The target is serine acetyltransferase, the enzyme that acetylates serine on the way to cysteine. The site of interest spans several strands and their neighboring loops and helices, mixing hydrophobic patches with charged side chains. The binder is a 118-residue nanobody.

Target sequence: MSIREEISVIKKNDPSVKSTLEILLTYPGFHAVLNHRLAHFFYRHKLYLLAKILATISRFFTGIEIHPGAKIGRRLFIDHGMGVVIGETAIVGDDVIIFHGVTLGGTGKETGQRHPKVGNHVLLSAHVQVLGPIEIGDYAKIGASAVVLKSIPAHTTAVGIPAKVVKVR

Starting nanobody: QVQLVESGGGLVQAGGSLRLSCAASRSIFRIWMMGWYRQAPGKQRELVADISDRLTTRYADSVKGRFTIARDNAKNTAYLQMNSLKPEDTAVYYCNAEFITPEPFDLWGQGTQVTVSS

Folding the sequences together gives this model.
């Protein structure tokens, strides 16, 4: 994963961007993902306190909480970002779009793998709550404010509380 | 009101080429996925190719290596280059666009006939 790739994702998704410097200074999703790469590196080397300090600093500046244990694929685009929470055992694939207020969390009762696995090319609209060790299939789209408590098949759209599939591609 | 404008179909000899175009009118919403589906008489509609807003592509096995999908995000336009056409590619080709919106929102084109003669 390179910084150039992360910058390219932002330029492609936001046509209002005027320069690379604008991204480097003002895009909280970019900073959160970049910081997470470092925090995750320390986490993998069992430097848990350092990793958590880095994540805490990042959360303070970006409004985005990514646990250092989370496994984040390439080209994650986080739009707006405030209120995003990604739990320790969450897995996020490549080319995912996450809007503000999205939670990839657990139910609070479990040990081990407790957080969602999000496939590749998934779109998680604003304030989607994905809870538990469930899977969101590749190319799934989850409508804003949905609460997802069961796995969602690939190439489908789900909406509502609780989320239900409303379209198959 | 957003609309999809399709062009580029027609009649062509086997082995020939066609280029389909699909342009979405101006919208305040960004387009997540654009792609083509096709439906031959008596058959179910099937995905031919799609392309994400990040230019990641997916192709049906039957067209892989012969068709190329591309997208110009500034113009909200997708292109399907169809090379080495076979009679089996004869179908009505439908453009589809999915938007980044709080509720599901898709548009389908009216369809473009592609006929490949032997």
């Amino acid at each position: 994963m390179s910084i150039r790739e992360e910058i390219s994702v932002i330029k492609k998704n936001d046509p209002s961007v005027k320069s690379t410097l604008e991204i480097l200074l003002t895009y909280p999703g970019f900073h959160a993902v970049l910081n997470h790469r470092l925090a995750h590196f320390f986490y993998r080397h069992k430097l848990y306190l350092l990793a958590k300090i880095l994540a805490t600093i990042s959360r303070f500046f970006t409004g985005i909480e990514i646990h250092p244990g989370a496994k984040i694929g390439r080209r994650l685009f986080i739009d707006h970002g405030m209120g995003v929470v990604i739990g320790e055992t969450a897995i996020v694939g490549d080319d995912v779009i996450i809007f503000h207020g999205v939670t990839l969390g657990g139910t609070g009762k479990e040990t081990g793998q407790r957080h969602p696995k999000v496939g590749n090319h998934v779109l998680l609209s604003a304030h989607v709550q994905v809870l538990g060790p469930i899977e969101i299939g590749d190319y799934a789209k989850i409508g804003a404010s949905a609460v997802v408590l069961k796995s969602i098949p690939a190439h489908t759209t789900a909406v509502g509380i609780p989320a239900k599939v409303v379209k198959v591609r | 009101q957003v609309q999809l404008v399709e062009s580029g179909g027609g009649l062509v000899q086997a082995g020939g080429s066609l280029r389909l175009s699909c342009a979405a009118s101006r919208s305040i919403f960004r387009i997540w996925m654009m792609g083509w589906y096709r439906q031959a008489p008596g058959k179910q509609r099937e995905l031919v190719a799609d392309i994400s807003d990040r230019l990641t592509t997916r192709y049906a096995d039957s067209v892989k290596g012969r068709f190329t999908i591309a997208r110009d995000n500034a113009k909200n336009t997708a292109y399907l280059q169809m090379n080495s056409l076979k009679p089996e590619d004869t179908a009505v080709y439908y453009c589809n666009a999915e938007f980044i919106t709080p509720e599901p929102f898709d548009l389908w084109g009216q369809g473009t006939q592609v006929t490949v003669s032997s």

Residues are numbered sequentially along each chain, not by an antibody scheme. All structures and binding effects described here are computed predictions, not laboratory measurements. Each candidate is made from, and compared with, the baseline: the best design so far.

## Candidate 1: I100L

Ile100, in the binder's CDR3 loop, rests against target Phe99 and Leu123. Changing it to leucine is computed to be strongly unfavorable, and no reliable complex emerges. Since both side chains are hydrophobic and equal in size, the position of the branch probably matters.

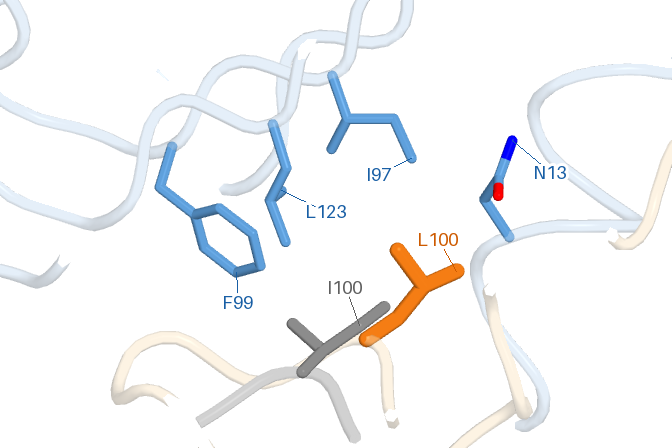
I100L, with the old side chain in gray, the new one in orange, and target Ile97, Phe99 and Leu123 in blue. Here and below, any dashes link polar atoms that lie close in one sampled model; a bond that most other predictions lack is treated as absent in the text.

## Candidate 2: E98Q

Glu98 in CDR3 forms salt bridges with target Lys167 and Arg169. The glutamine version scores far below the baseline and cannot be placed with confidence. An amide keeps the shape but removes the charge, suggesting that this basic patch needs an acidic partner.

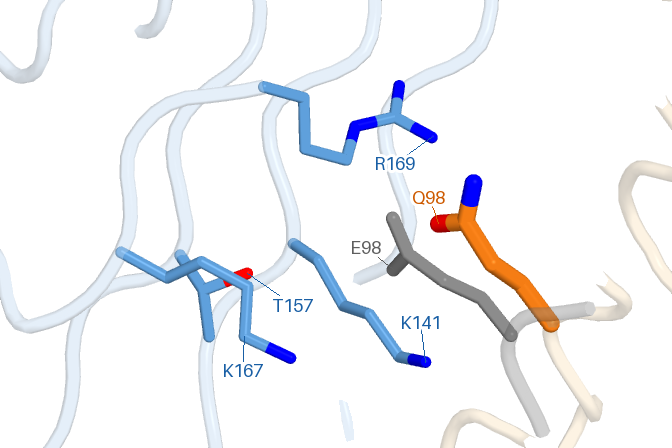
E98Q beside target Lys141, Lys167 and Arg169.

## Candidate 3: R30E, M33I, R54I

In CDR1, Arg30 pairs with target Asp79, and Met33 touches target Tyr139. Arg54 in CDR2 hydrogen-bonds to the target backbone at Arg75 and Val96. The predicted effect of replacing all three is negative, with no dependable pose. Charge reversal near Asp79 is one plausible cause.

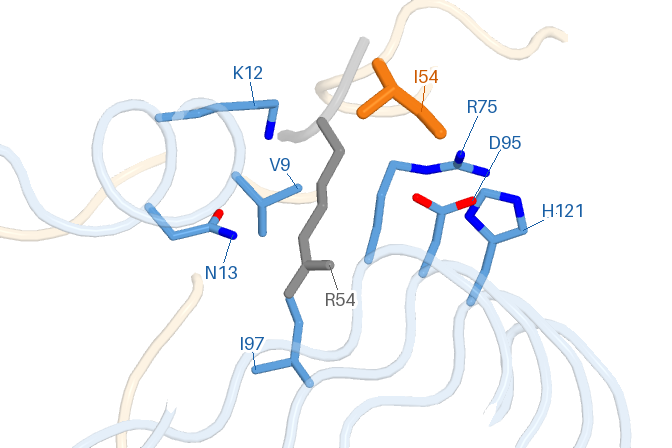
R54I among target Val9, Arg75 and Asp95.

## Candidate 4: R54W, T56L, E98D

These mutations alter the binder's backbone-bonding Arg54, its salt-bridging Glu98, and Thr56, which meets target His121. The candidate scores below the baseline, and its placement is uncertain. Tryptophan may be unable to reproduce arginine's hydrogen bonds, though no mutation is tested separately.

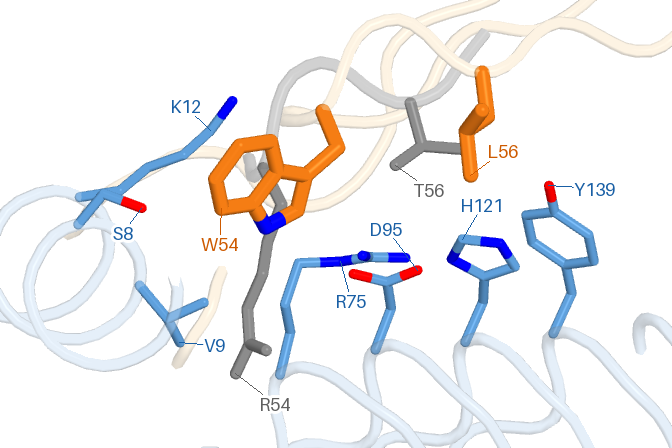
R54W and T56L near target Arg75, Asp95 and His121.

## Candidate 5: E103D

Glu103 in CDR3 has no lasting contact with the target. Shortening it to aspartate is computed to be favorable, and E103D enters the baseline.

Asp103 only grazes target Ala144. Elsewhere, binder Leu47 meets target Arg169, while binder Arg54 approaches the similarly charged target Lys12. The benefit may come from the interface resettling, since the direct contact explains little.

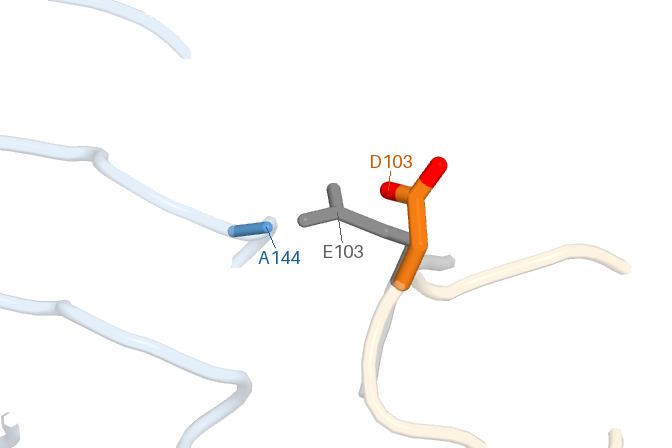
E103D beside target Ala144, with the old binder overlaid on the new pose.

## Candidate 6: W32L, R58Y, P102Y

Binder Trp32 lies against target Leu123, Tyr139, Lys141 and Arg169. Binder Arg58 hydrogen-bonds to target His155, and binder Pro102 touches target Phe99. Together the mutations have a large negative predicted effect and leave no credible pose. Losing tryptophan's broad ring could contribute, as could crowding by either tyrosine.

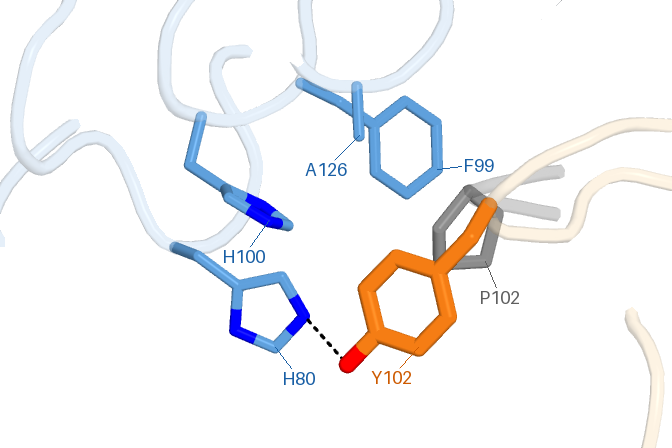
P102Y near target His80, Phe99 and Ala126.

## Candidate 7: I28V, T101F, D106T

Binder Ile28 brushes target Pro15, binder Thr101 brushes target Phe99 and Ser125, and binder Asp106 pairs with target Lys167. This combination scores below the baseline. Neither Val28 nor Phe101 finds a steady partner, and Thr106 touches Lys167 without a charge. Other contacts shift too, but the missing salt bridge is a likely cost.

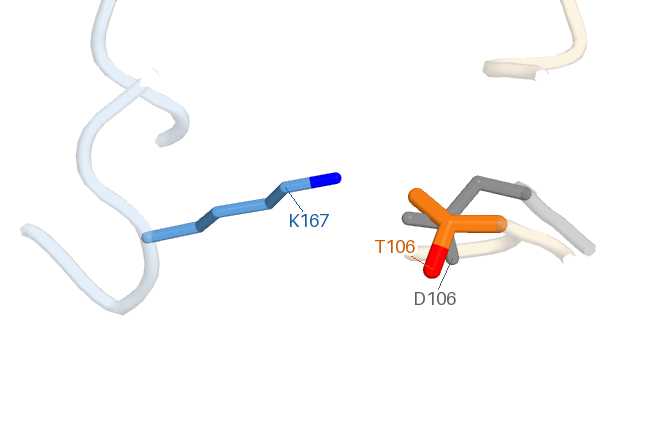
D106T next to target Lys167.

## Candidate 8: R30K, M33D, D106E

In this baseline, binder Arg30 bonds to the backbone of target Lys12, while binder Met33 and Asp106 still meet target Tyr139 and Lys167, respectively. The set is computed to be highly unfavorable, yielding no trustworthy complex. Placing an acid against an aromatic ring may hurt, though even the two charge-preserving swaps alter reach.

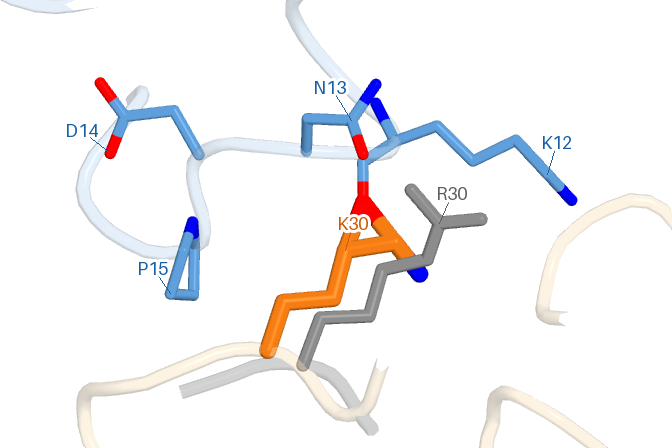
R30K near target Lys12, Asn13 and Pro15.

## Candidate 9: S52I

Ser52 in CDR2 makes glancing contact with target Tyr139. With isoleucine there, the predicted effect is negative. Ile52 now presses on the ring, but binder Met33 loses its own contact with it. The larger side chain may simply displace a useful neighbor.

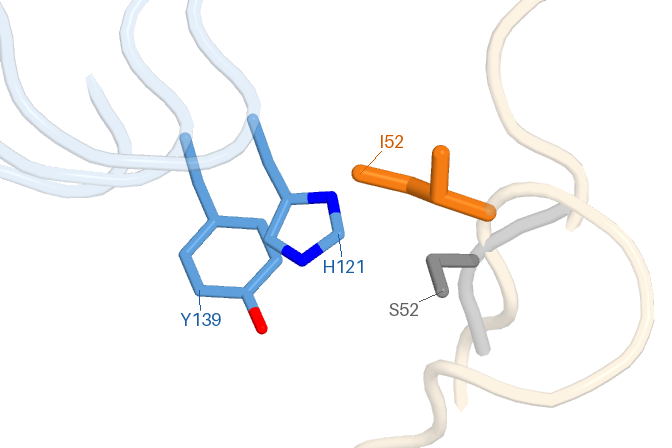
S52I beside target His121 and Tyr139.

## Candidate 10: W32E, E98S, P104S

Binder Trp32 covers the patch around target Tyr139, binder Glu98 bridges target Lys141, Lys167 and Arg169, and binder Pro104 sits against target Lys141, Gly143 and Ala144. The candidate scores far below the baseline, without a reliable pose. Removing hydrophobic surface and salt bridges together probably leaves too little to anchor it.

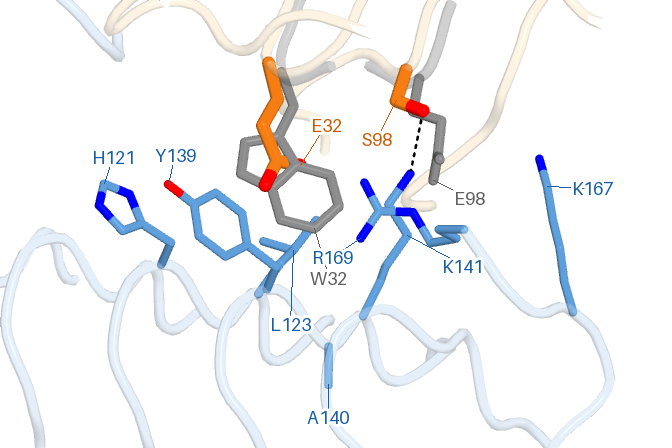
W32E and E98S with target Leu123, Tyr139, Lys141, Lys167 and Arg169.

## Candidate 11: S52T, E98D, P102G

Binder Ser52 skims target Tyr139, and binder Glu98 engages the basic patch. Binder Pro102 touches target Phe99 and shares a backbone hydrogen bond with target Ala126. The predicted effect is positive, so all three mutations carry forward.

Thr52 rests on Tyr139, Asp98 keeps the salt bridges, and Gly102 bonds to the backbone of target Ala144. Binder Arg30 also returns to target Asn13 and Asp79. Threonine's added methyl and glycine's flexibility may improve the fit, but their contributions cannot be separated. E98D also appears in the unfavorable candidate 4, so the accompanying mutations seem to matter.

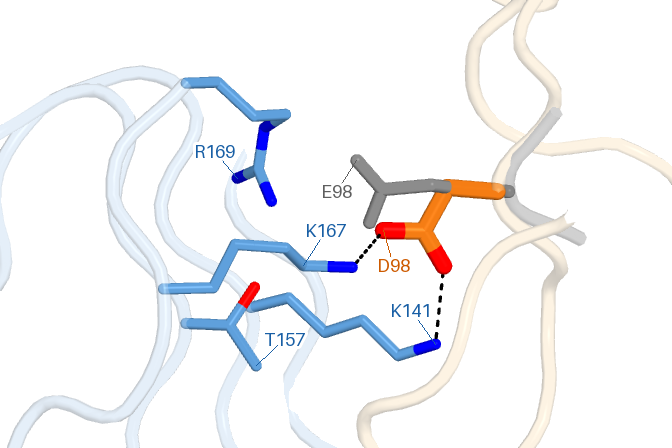
E98D among target Lys141, Lys167 and Arg169.

## Candidate 12: L55E, T57A, T101R

Leu55 and Thr57 in CDR2 have no steady target partners, while the backbone of binder Thr101 bonds to target Ser125. The candidate scores above the baseline and replaces it.

Glu55 lightly touches target Lys12, Ala57 stays out of contact, and the Arg101 backbone bonds to target Lys141. Charge attraction near Lys12 or a better-seated CDR3 might account for the gain.

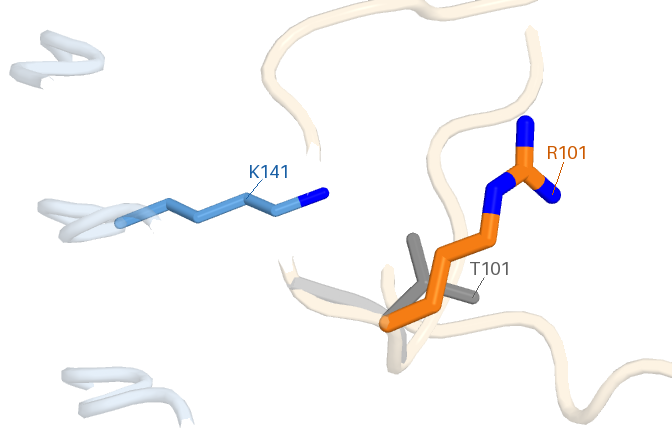
T101R beside target Lys141.

## Candidate 13: P104L

Binder Pro104 now lies on target Val159 and Val166, with a backbone hydrogen bond to target Lys167. Leucine is computed to be unfavorable. It merely grazes target Lys141, and binder Asp103 loses its backbone bond to that lysine. Proline's rigid ring probably holds this part of CDR3 in place.

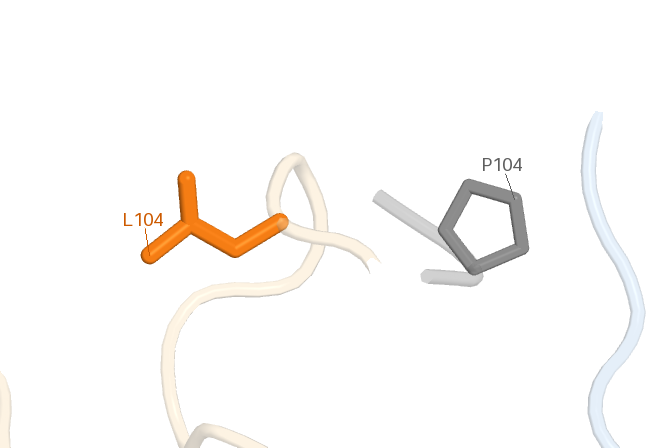
P104L with the old binder overlaid on the new pose and no target residue near enough to draw.

## Candidate 14: R30Y

Binder Arg30 bonds to the backbone of target Asn13, touches target Pro15 and pairs with target Asp79. Tyrosine here scores below the baseline. Only the Pro15 contact survives, suggesting that an aromatic ring cannot make up for arginine's polar interactions.

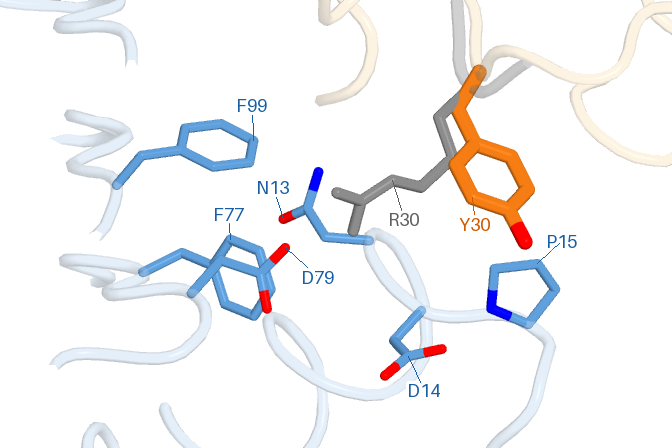
R30Y near target Asn13, Pro15 and Asp79.

## Candidate 15: R30Y, R54Y, G102S

Alongside binder Arg30, this changes binder Arg54, which engages target Asp95 and the Arg75 backbone, and binder Gly102, which bonds to target Ala144. The predicted effect is strongly negative, and the pose is unresolved. Because R30Y alone costs less, one or both added mutations probably deepen the loss.

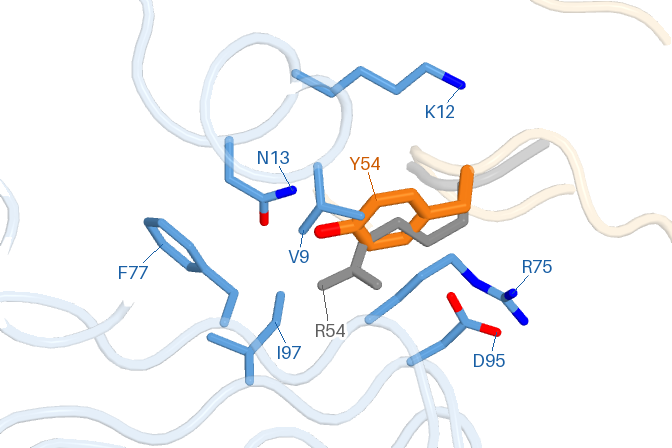
R54Y overlaid on the earlier design's pose, near target Arg75, Phe77 and Asp95.

## Candidate 16: R30S, T52S, D98E

Binder Arg30 holds target Asn13 and Asp79, binder Thr52 meets target Tyr139, and binder Asp98 bridges the basic patch. This trio is computed to be very unfavorable.

Both serines make only faint contacts, while Glu98 retains the salt bridges. Binder Arg101 switches from target Lys141 to Asp79, and binder Gly102 loses its backbone bond. Lost contacts and a rearranged CDR3 seem likelier causes than the longer acid itself.

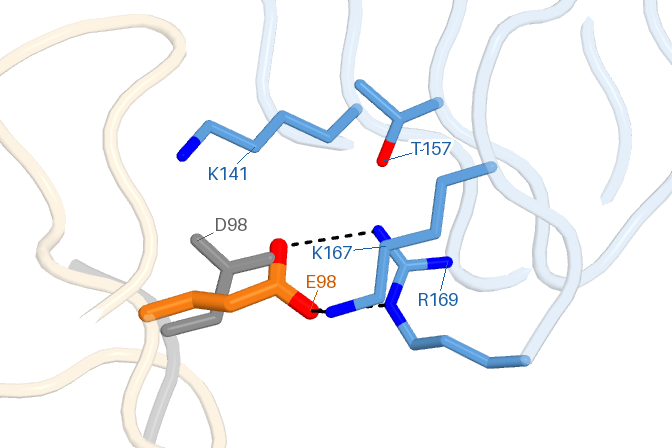
D98E with target Lys141, Lys167 and Arg169.

## Candidate 17: D53I, D98L, P104K

Binder Asp53 hydrogen-bonds to target Asn13, binder Asp98 pairs with the basic patch, and binder Pro104 covers target Val159 and Val166. The result scores far below the baseline, with no convincing placement. Removing an acid and adding a lysine near positive target residues plausibly creates repulsion.

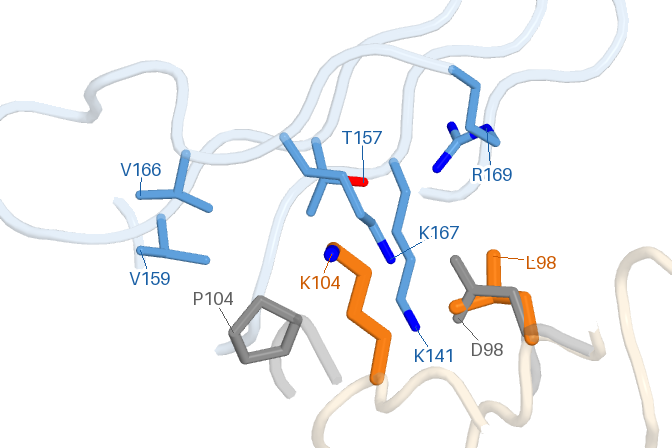
P104K and D98L overlaid on the earlier design's pose, near target Lys141, Val159, Lys167 and Arg169.

## The resulting design

Candidate 12 is the best overall, carrying S52T, L55E, T57A, E98D, T101R, P102G and E103D. It scores far above the starting nanobody, and its interface is predicted with confidence.

Final sequence: QVQLVESGGGLVQAGGSLRLSCAASRSIFRIWMMGWYRQAPGKQRELVADITDRETARYADSVKGRFTIARDNAKNTAYLQMNSLKPEDTAVYYCNADFIRGDPFDLWGQGTQVTVSS

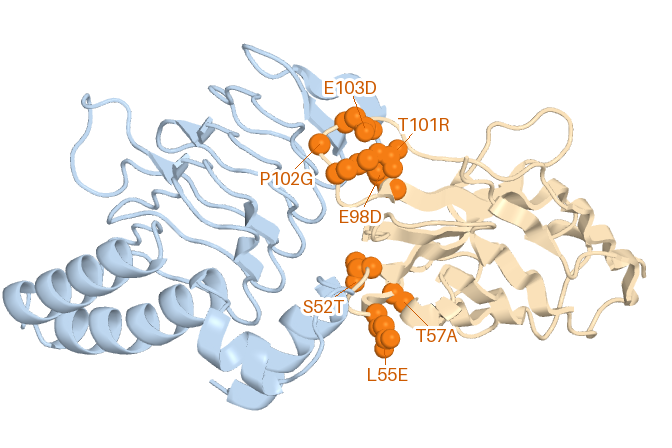
The final complex, with the target in pale blue, the binder in pale orange and the mutated side chains as orange spheres.

## What this target wants

The predictions favor matched charges around a hydrophobic center. On the binder, that means acids at 98 and 106 facing the target's Lys141, Lys167 and Arg169 patch, and arginines at 30 and 54 reaching target Asp79, Asp95 and nearby backbone. Between them, the preferred designs keep the broad ring of Trp32 and the branched Ile100, with a modestly sized Thr52 against target Tyr139. Their CDR3 combines rigid Pro104 with short Asp103, and in the best design Gly102 joins a run of backbone hydrogen bonds to the target.

Single mutations give the clearest evidence at binder positions 30, 52, 98, 100, 103 and 104; the other preferences rest on contacts and combined changes. The predictions argue against neutralizing 98, replacing Arg30 or Pro104, enlarging 52 to isoleucine, or assuming that leucine can stand in for Ile100.